# Designing a nanobody against a bacterial DUF4177 protein

A glutamate sits on a helix of our target, a bacterial DUF4177 domain-containing protein, its charge right beside a cluster of leucines. What should a nanobody offer such a surface? Every structure and binding outcome here is computed, not measured.

Target: MTWEYTQLRFVPKGKSWTGEIEELWLDEKQLISRRHPQHDVTLVGLMNELGQQGWELITYAQPFTGYHGGCYTFKRQIK

Starting nanobody: QVQLVESGGGLVQPGRSLRLSCAASGYIIRGSNNAWYRQAPGKQRELVASINGGGSTDYADSVKGRFTISRDNGKNTVYLQMNSLKPEDTAVYYCNVFLGLYWGQGTQVTVSS

In silico complex, binder last:
Amino acid sequence: MTWEYTQLRFVPKGKSWTGEIEELWLDEKQLISRRHPQHDVTLVGLMNELGQQGWELITYAQPFTGYHGGCYTFKRQIK
Amino acid sequence: QVQLVESGGGLVQPGRSLRLSCAASGYIIRGSNNAWYRQAPGKQRELVASINGGGSTDYADSVKGRFTISRDNGKNTVYLQMNSLKPEDTAVYYCNVFLGLYWGQGTQVTVSS
Repeated sequence: MTWEYTQLRFVPKGKSWTGEIEELWLDEKQLISRRHPQHDVTLVGLMNELGQQGWELITYAQPFTGYHGGCYTFKRQIK
Repeated sequence: QVQLVESGGGLVQPGRSLRLSCAASGYIIRGSNNAWYRQAPGKQRELVASINGGGSTDYADSVKGRFTISRDNGKNTVYLQMNSLKPEDTAVYYCNVFLGLYWGQGTQVTVSS
């Protein structure tokens, strides 16, 4: 009955959505940055991992049209 | 709560092997992003090996051909097989999940005569 939420926020590397990620946050924690790059990581792969932990995708948003990046919001039931 | 517990470190002679384990509780290892990092005294923590959710692996150049990362989903455990150990492999080894969201406390590996 009670829900908790988390947000996966990202900035892709370059101008295309090639799957490489330049910046990544889960809530307030930054997991990918120029100082801490990650290779062989895709947004779908990260969403699948969250799904394994019980998270369900609710929505995707950008702060404005044309913004380079976005935010996925997930929920899961508190047990 | 998520806990990652490393084990299998120790003191060994050069040329020997060790197998490190990272047992997870409260987190499902199947299909997860896992990595081993190491930190020698006075040095920055460096990536040693990673395995992504699909099973694709990557290694630091200094360990390629000697170290192997793997998962055992049945035991909810990530491994690092370290062969042909050298003194320069001496460090505290840490495992993590989800690109560093959760970290273990580390296990010491010392390679010396």

Numbering is sequential along each chain, with no antibody scheme. The glutamate is target E49, and all replacements are in the binder.

## S32->T

Problem: S32 in CDR1 rests against target E49. What is your verdict on S32->T: help, hindrance or neither?

Solution: A large hindrance, the prediction says. No credible pose emerges, perhaps because the added methyl lacks room.

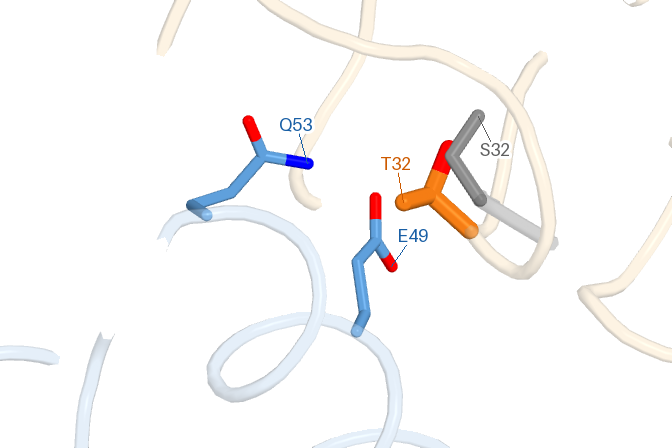
S32->T laid onto the earlier pose near E49 and Q53, with the old side chain gray, the new orange and target residues blue. Here and below, any dashes link polar atoms that lie close in one sampled model; the text counts only contacts that most of the models share.

## F98->I

Problem: F98 in CDR3 nestles among target L26, L31, L46, E49 and L50. Does F98->I help or harm predicted binding?

Solution: It harms predicted binding severely, leaving no reliable pose. Isoleucine is hydrophobic too, but probably cannot fill the ring's space.

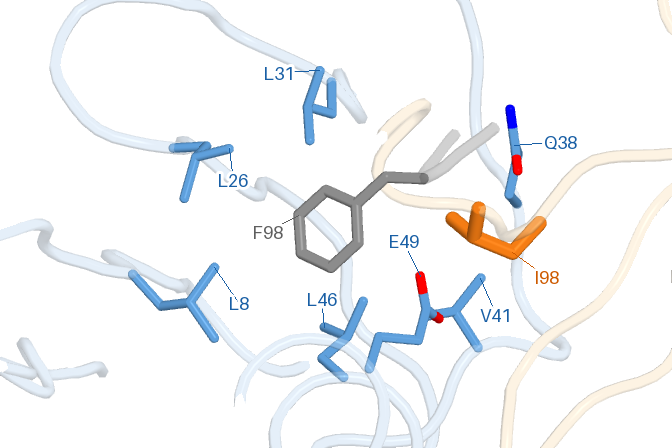
F98->I amid target L26, L31, L46 and E49.

## S32->K

Problem: Binder S32 lies against the acidic target E49. Is the binder improved by S32->K?

Solution: It appears not; predicted binding worsens sharply and the pose is uncertain. Opposite charges attract, but this spot may only admit something small.

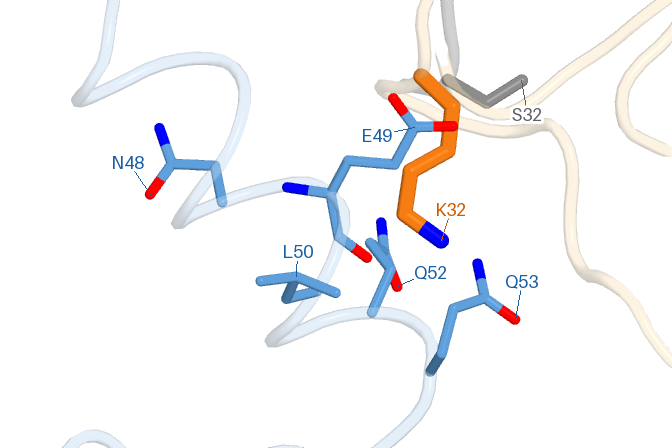
S32->K laid onto the earlier pose near target E49, Q52 and Q53.

## I28->T + N34->A

Problem: In CDR1, I28 makes a backbone hydrogen bond to target Q53, while N34 has no steady contact. Is modelled binding preserved with I28->T + N34->A?

Solution: Yes, essentially preserved in the prediction. T28 keeps the bond, which needs no particular side chain, and both it and binder R30 touch target Q52. A34 makes no lasting contact either. Without a gain, we keep the starting design.

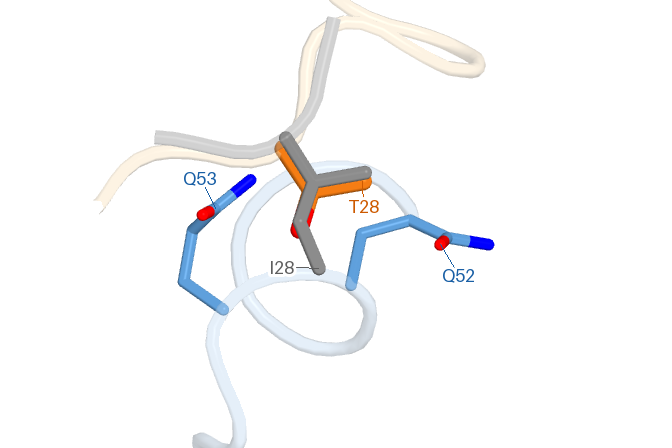
I28->T beside target Q52 and Q53.

## N33->D + F98->S

Problem: N33 in CDR1 hydrogen-bonds to target E49 through backbone and side chain, and F98 fills the leucine cluster. Would you anticipate a drop in predicted binding from N33->D + F98->S?

Solution: Yes, far weaker binding is predicted, with no dependable pose. Charge repulsion or lost hydrophobic packing could each be responsible.

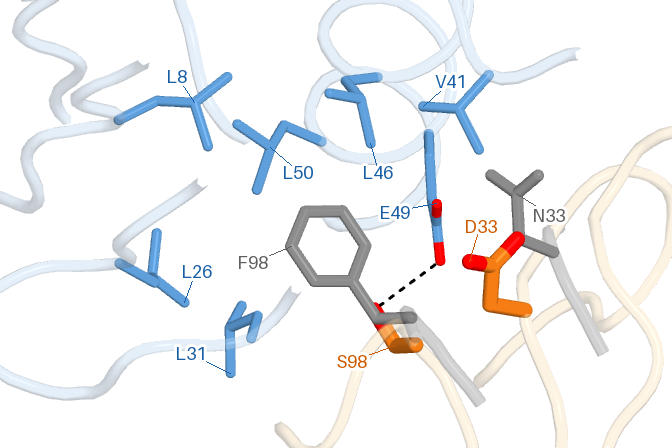
N33->D + F98->S near target L26, L31, L46 and E49.

## S32->Y + F98->L

Problem: Binder S32 and F98 both touch target E49, and F98 also meets the leucines. Your verdict on S32->Y + F98->L?

Solution: A major predicted hindrance, without a convincing pose. Tyrosine may crowd the helix while leucine underfills the cluster; we cannot separate the two.

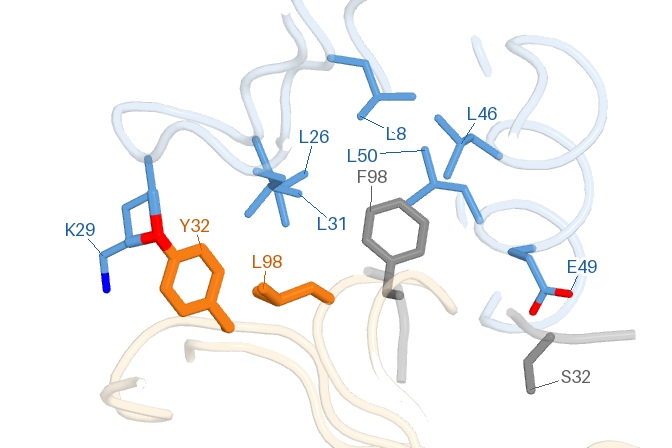
S32->Y + F98->L near target L26, L31, L46 and E49.

## Y27->F

Problem: Y27 in CDR1 hydrogen-bonds to target E49 and leans on Q53. Tell me plainly, does Y27->F help or harm?

Solution: It harms predicted binding. The ring still meets Q53, but the hydroxyl and its bond to E49 are gone, which likely explains the decline.

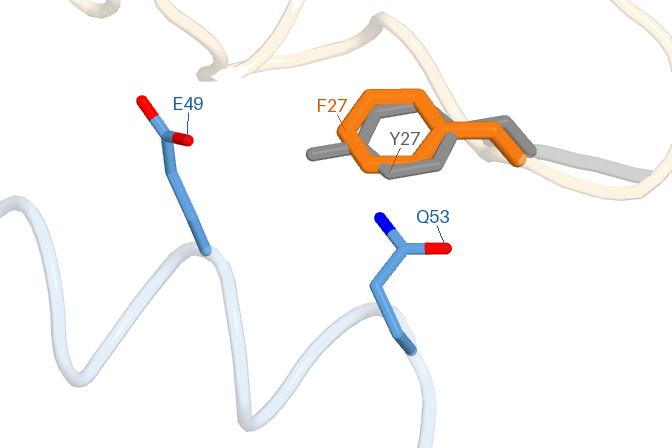
Y27->F beside target E49 and Q53.

## D58->Y

Problem: D58 in CDR2 sits near another acid, D40 of a target loop. Is the binder improved by D58->Y?

Solution: It appears so; predicted binding improves. Y58 lies against target H39, plausibly trading repulsion for useful ring packing, although binder G100 loses its backbone bond to target K29. This variant becomes the best design so far.

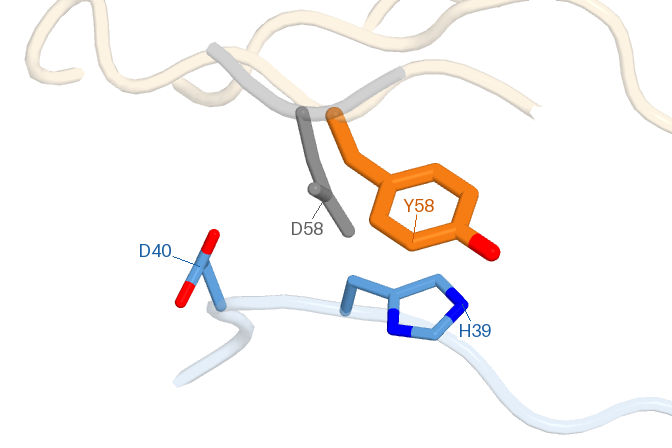
D58->Y beside target H39 and D40.

## F98->G

Problem: Binder F98 now touches target L8 as well as its earlier partners. Is computed binding preserved with F98->G?

Solution: No, predicted binding is greatly reduced, and no pose is trustworthy. Glycine presumably leaves the leucines with nothing to pack against.

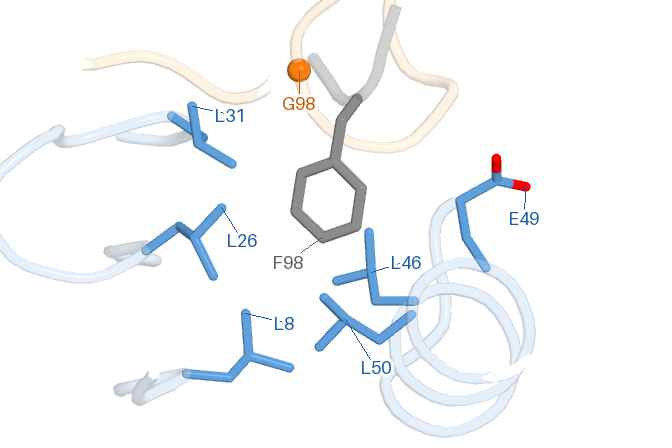
F98->G amid target L8, L26, L31, L46 and L50.

## N33->H + Y58->D

Problem: Binder N33 bonds twice to target E49, and Y58 rests on target H39. Is N33->H + Y58->D expected to bind less well than the best design so far?

Solution: Yes, weaker binding is predicted. H33 keeps only the backbone bond, D58 finds no stable partner, and binder L99 loses target L46. The reversal at 58 may suffice as an explanation, so histidine's share is unclear.

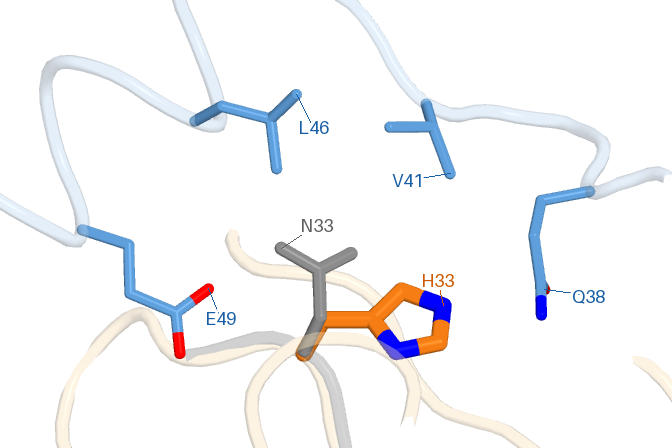
N33->H near target V41, L46 and E49.

## S32->L + F98->W

Problem: Binder S32 abuts target E49, and F98 occupies the leucine cluster. Is S32->L + F98->W a help, a hindrance or neither?

Solution: A severe hindrance in the model, which settles on no clear pose. Both side chains grow, and either might overfill its space.

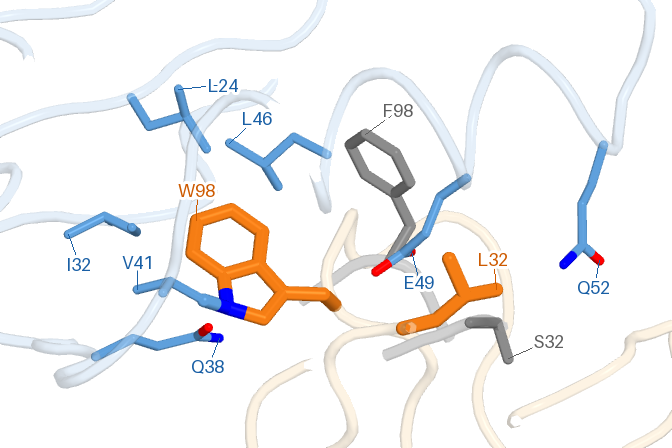
S32->L + F98->W near target L24, I32, L46 and E49.

## I28->H + Y58->S

Problem: Binder I28 now touches target Q52 besides bonding to Q53, while Y58 meets target H39. Does I28->H + Y58->S help or harm?

Solution: It harms predicted binding greatly, and the pose becomes unreliable. Losing the ring at 58 is a plausible cause, though H28 may contribute.

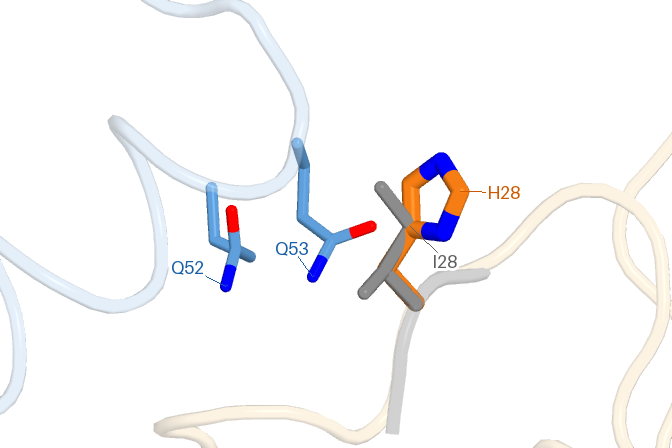
I28->H laid onto the earlier pose beside target Q52 and Q53.

## Y58->N

Problem: Binder Y58 presses against target H39. Does Y58->N improve the design?

Solution: It appears not; modelled binding worsens markedly. N58 holds no steady contact. Since asparagine is neutral, tyrosine's advantage probably involves its ring, beyond simply removing a charge.

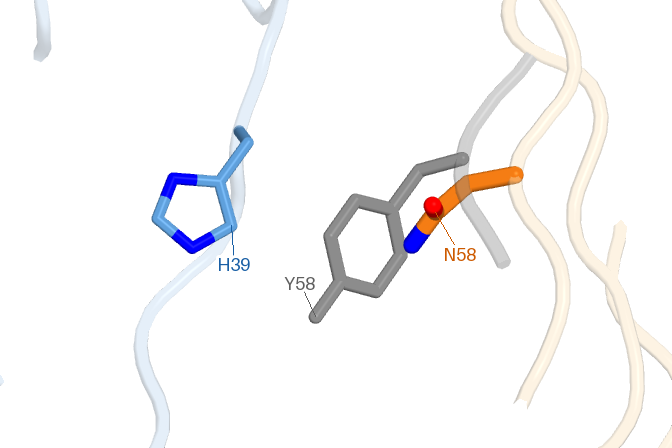
Y58->N beside target H39.

## Y27->F with Y58 present

Problem: Binder Y27 still bonds to target E49 and touches Q53. Is modelled binding preserved with Y27->F in this background?

Solution: No, the predicted reduction is large. Again only the Q53 contact survives, pointing to the hydroxyl. The contacts do not explain why the cost is greater here.

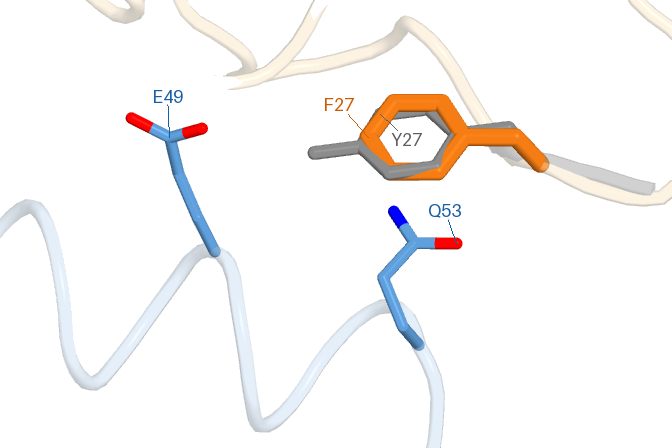
Y27->F near target E49 and Q53.

## S56->K + Y58->W

Problem: In CDR2, S56 only grazes target D40, and Y58 lies on H39. Would you anticipate a drop in predicted binding from S56->K + Y58->W?

Solution: No; better binding is predicted. K56 packs against D40 and forms a salt bridge, while W58 keeps a ring on H39. Either or both may supply the gain, and we carry both forward in the best design so far.

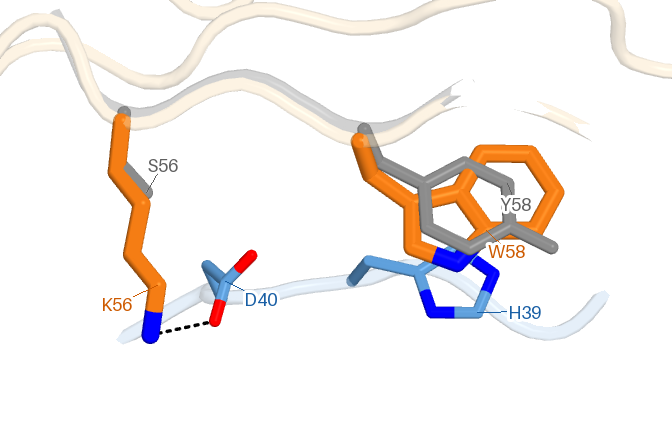
S56->K + Y58->W beside target H39 and D40.

## I28->M + N33->D

Problem: Binder I28 contacts target Q52 and Q53, and N33 bonds twice to E49. What is your verdict on I28->M + N33->D?

Solution: A large predicted hindrance. M28 retains its contacts, but D33 keeps only the backbone bond and brings negative charge close to E49, making it the likelier cause. Binder F98 also loses target L8.

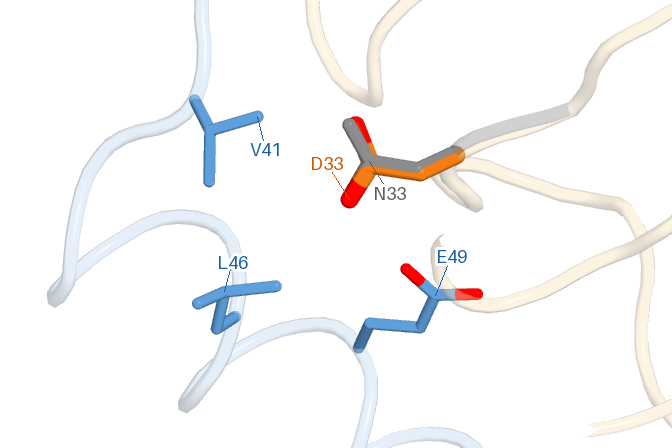
N33->D near target V41, L46 and E49.

## L99->R

Problem: L99 in CDR3 fits among target L31, I32, Q38, V41 and L46. Plainly, does L99->R help or harm?

Solution: It harms predicted binding badly. R99 gains a salt bridge to E49, and binder G100 regains its bond to target K29. Yet the L31 and I32 contacts vanish, along with side-chain bonds from binder Y27 and N33 to E49 and from binder N52 to the D40 backbone. The new bridge seems to displace more than it supplies.

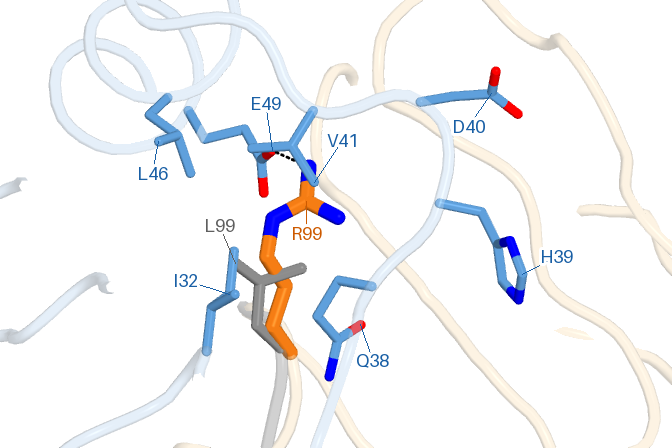
L99->R among target I32, Q38, V41, L46 and E49.

## K56->D

Problem: Binder K56 forms a salt bridge with target D40. Is the design improved by K56->D?

Solution: It appears not; predicted binding worsens. D56 scarcely reaches D40 and the bridge is gone, suggesting that a long, positive side chain suits this loop.

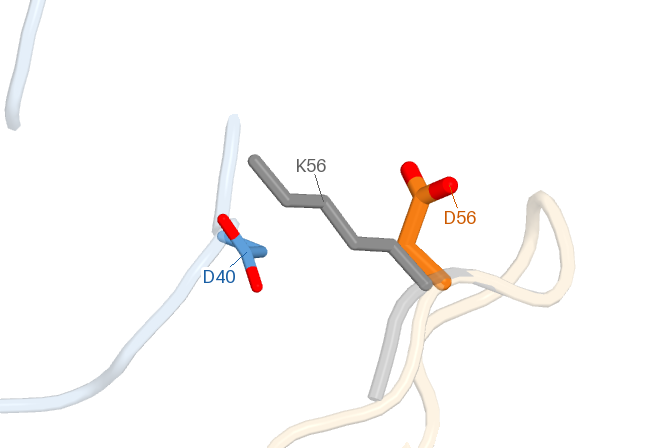
K56->D beside target D40.

## G31->P

Problem: G31 in CDR1 just brushes target E49. Is computed binding preserved with G31->P?

Solution: No, it falls steeply in the prediction, with no secure pose. Proline may forbid a loop shape that glycine allows.

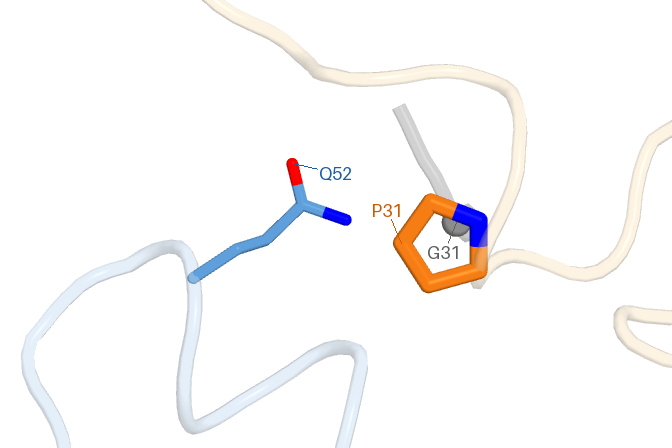
G31->P near target Q52.

## What this target wants

The best design overall carries S56->K + D58->W. It is predicted to bind far better than the start, with a moderately confident interface.

Final nanobody: QVQLVESGGGLVQPGRSLRLSCAASGYIIRGSNNAWYRQAPGKQRELVASINGGGKTWYADSVKGRFTISRDNGKNTVYLQMNSLKPEDTAVYYCNVFLGLYWGQGTQVTVSS

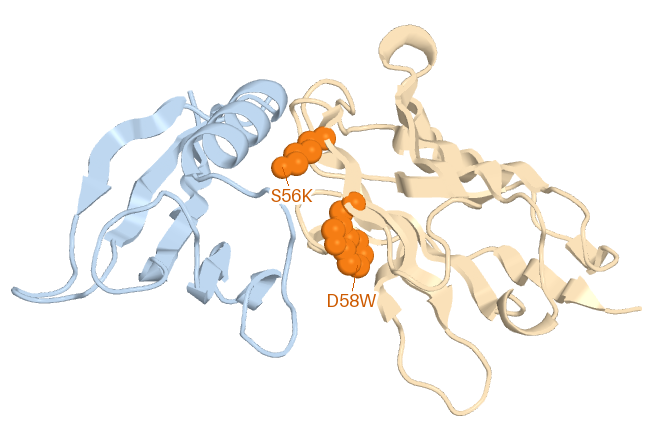
The final complex, with the target pale blue, the binder pale orange and side chains that differ from the start as orange spheres.

The predictions favor a hydrophobic CDR3, with F98 in the target's leucine cluster and L99 beside I32 and V41. Around target E49 they favor neutral hydrogen-bond donors, Y27 and N33, with the small G31 and S32 between them. In CDR2, where the gains arise, they favor an aromatic ring at 58 against target H39 and lysine at 56 facing D40.

They argue against shrinking F98, adding bulk at 32, placing proline at 31, removing the Y27 hydroxyl, or setting acids near target E49 and D40. Nor is positive charge a general remedy: lysine at 32 and arginine at 99 both fare poorly, despite the glutamate nearby.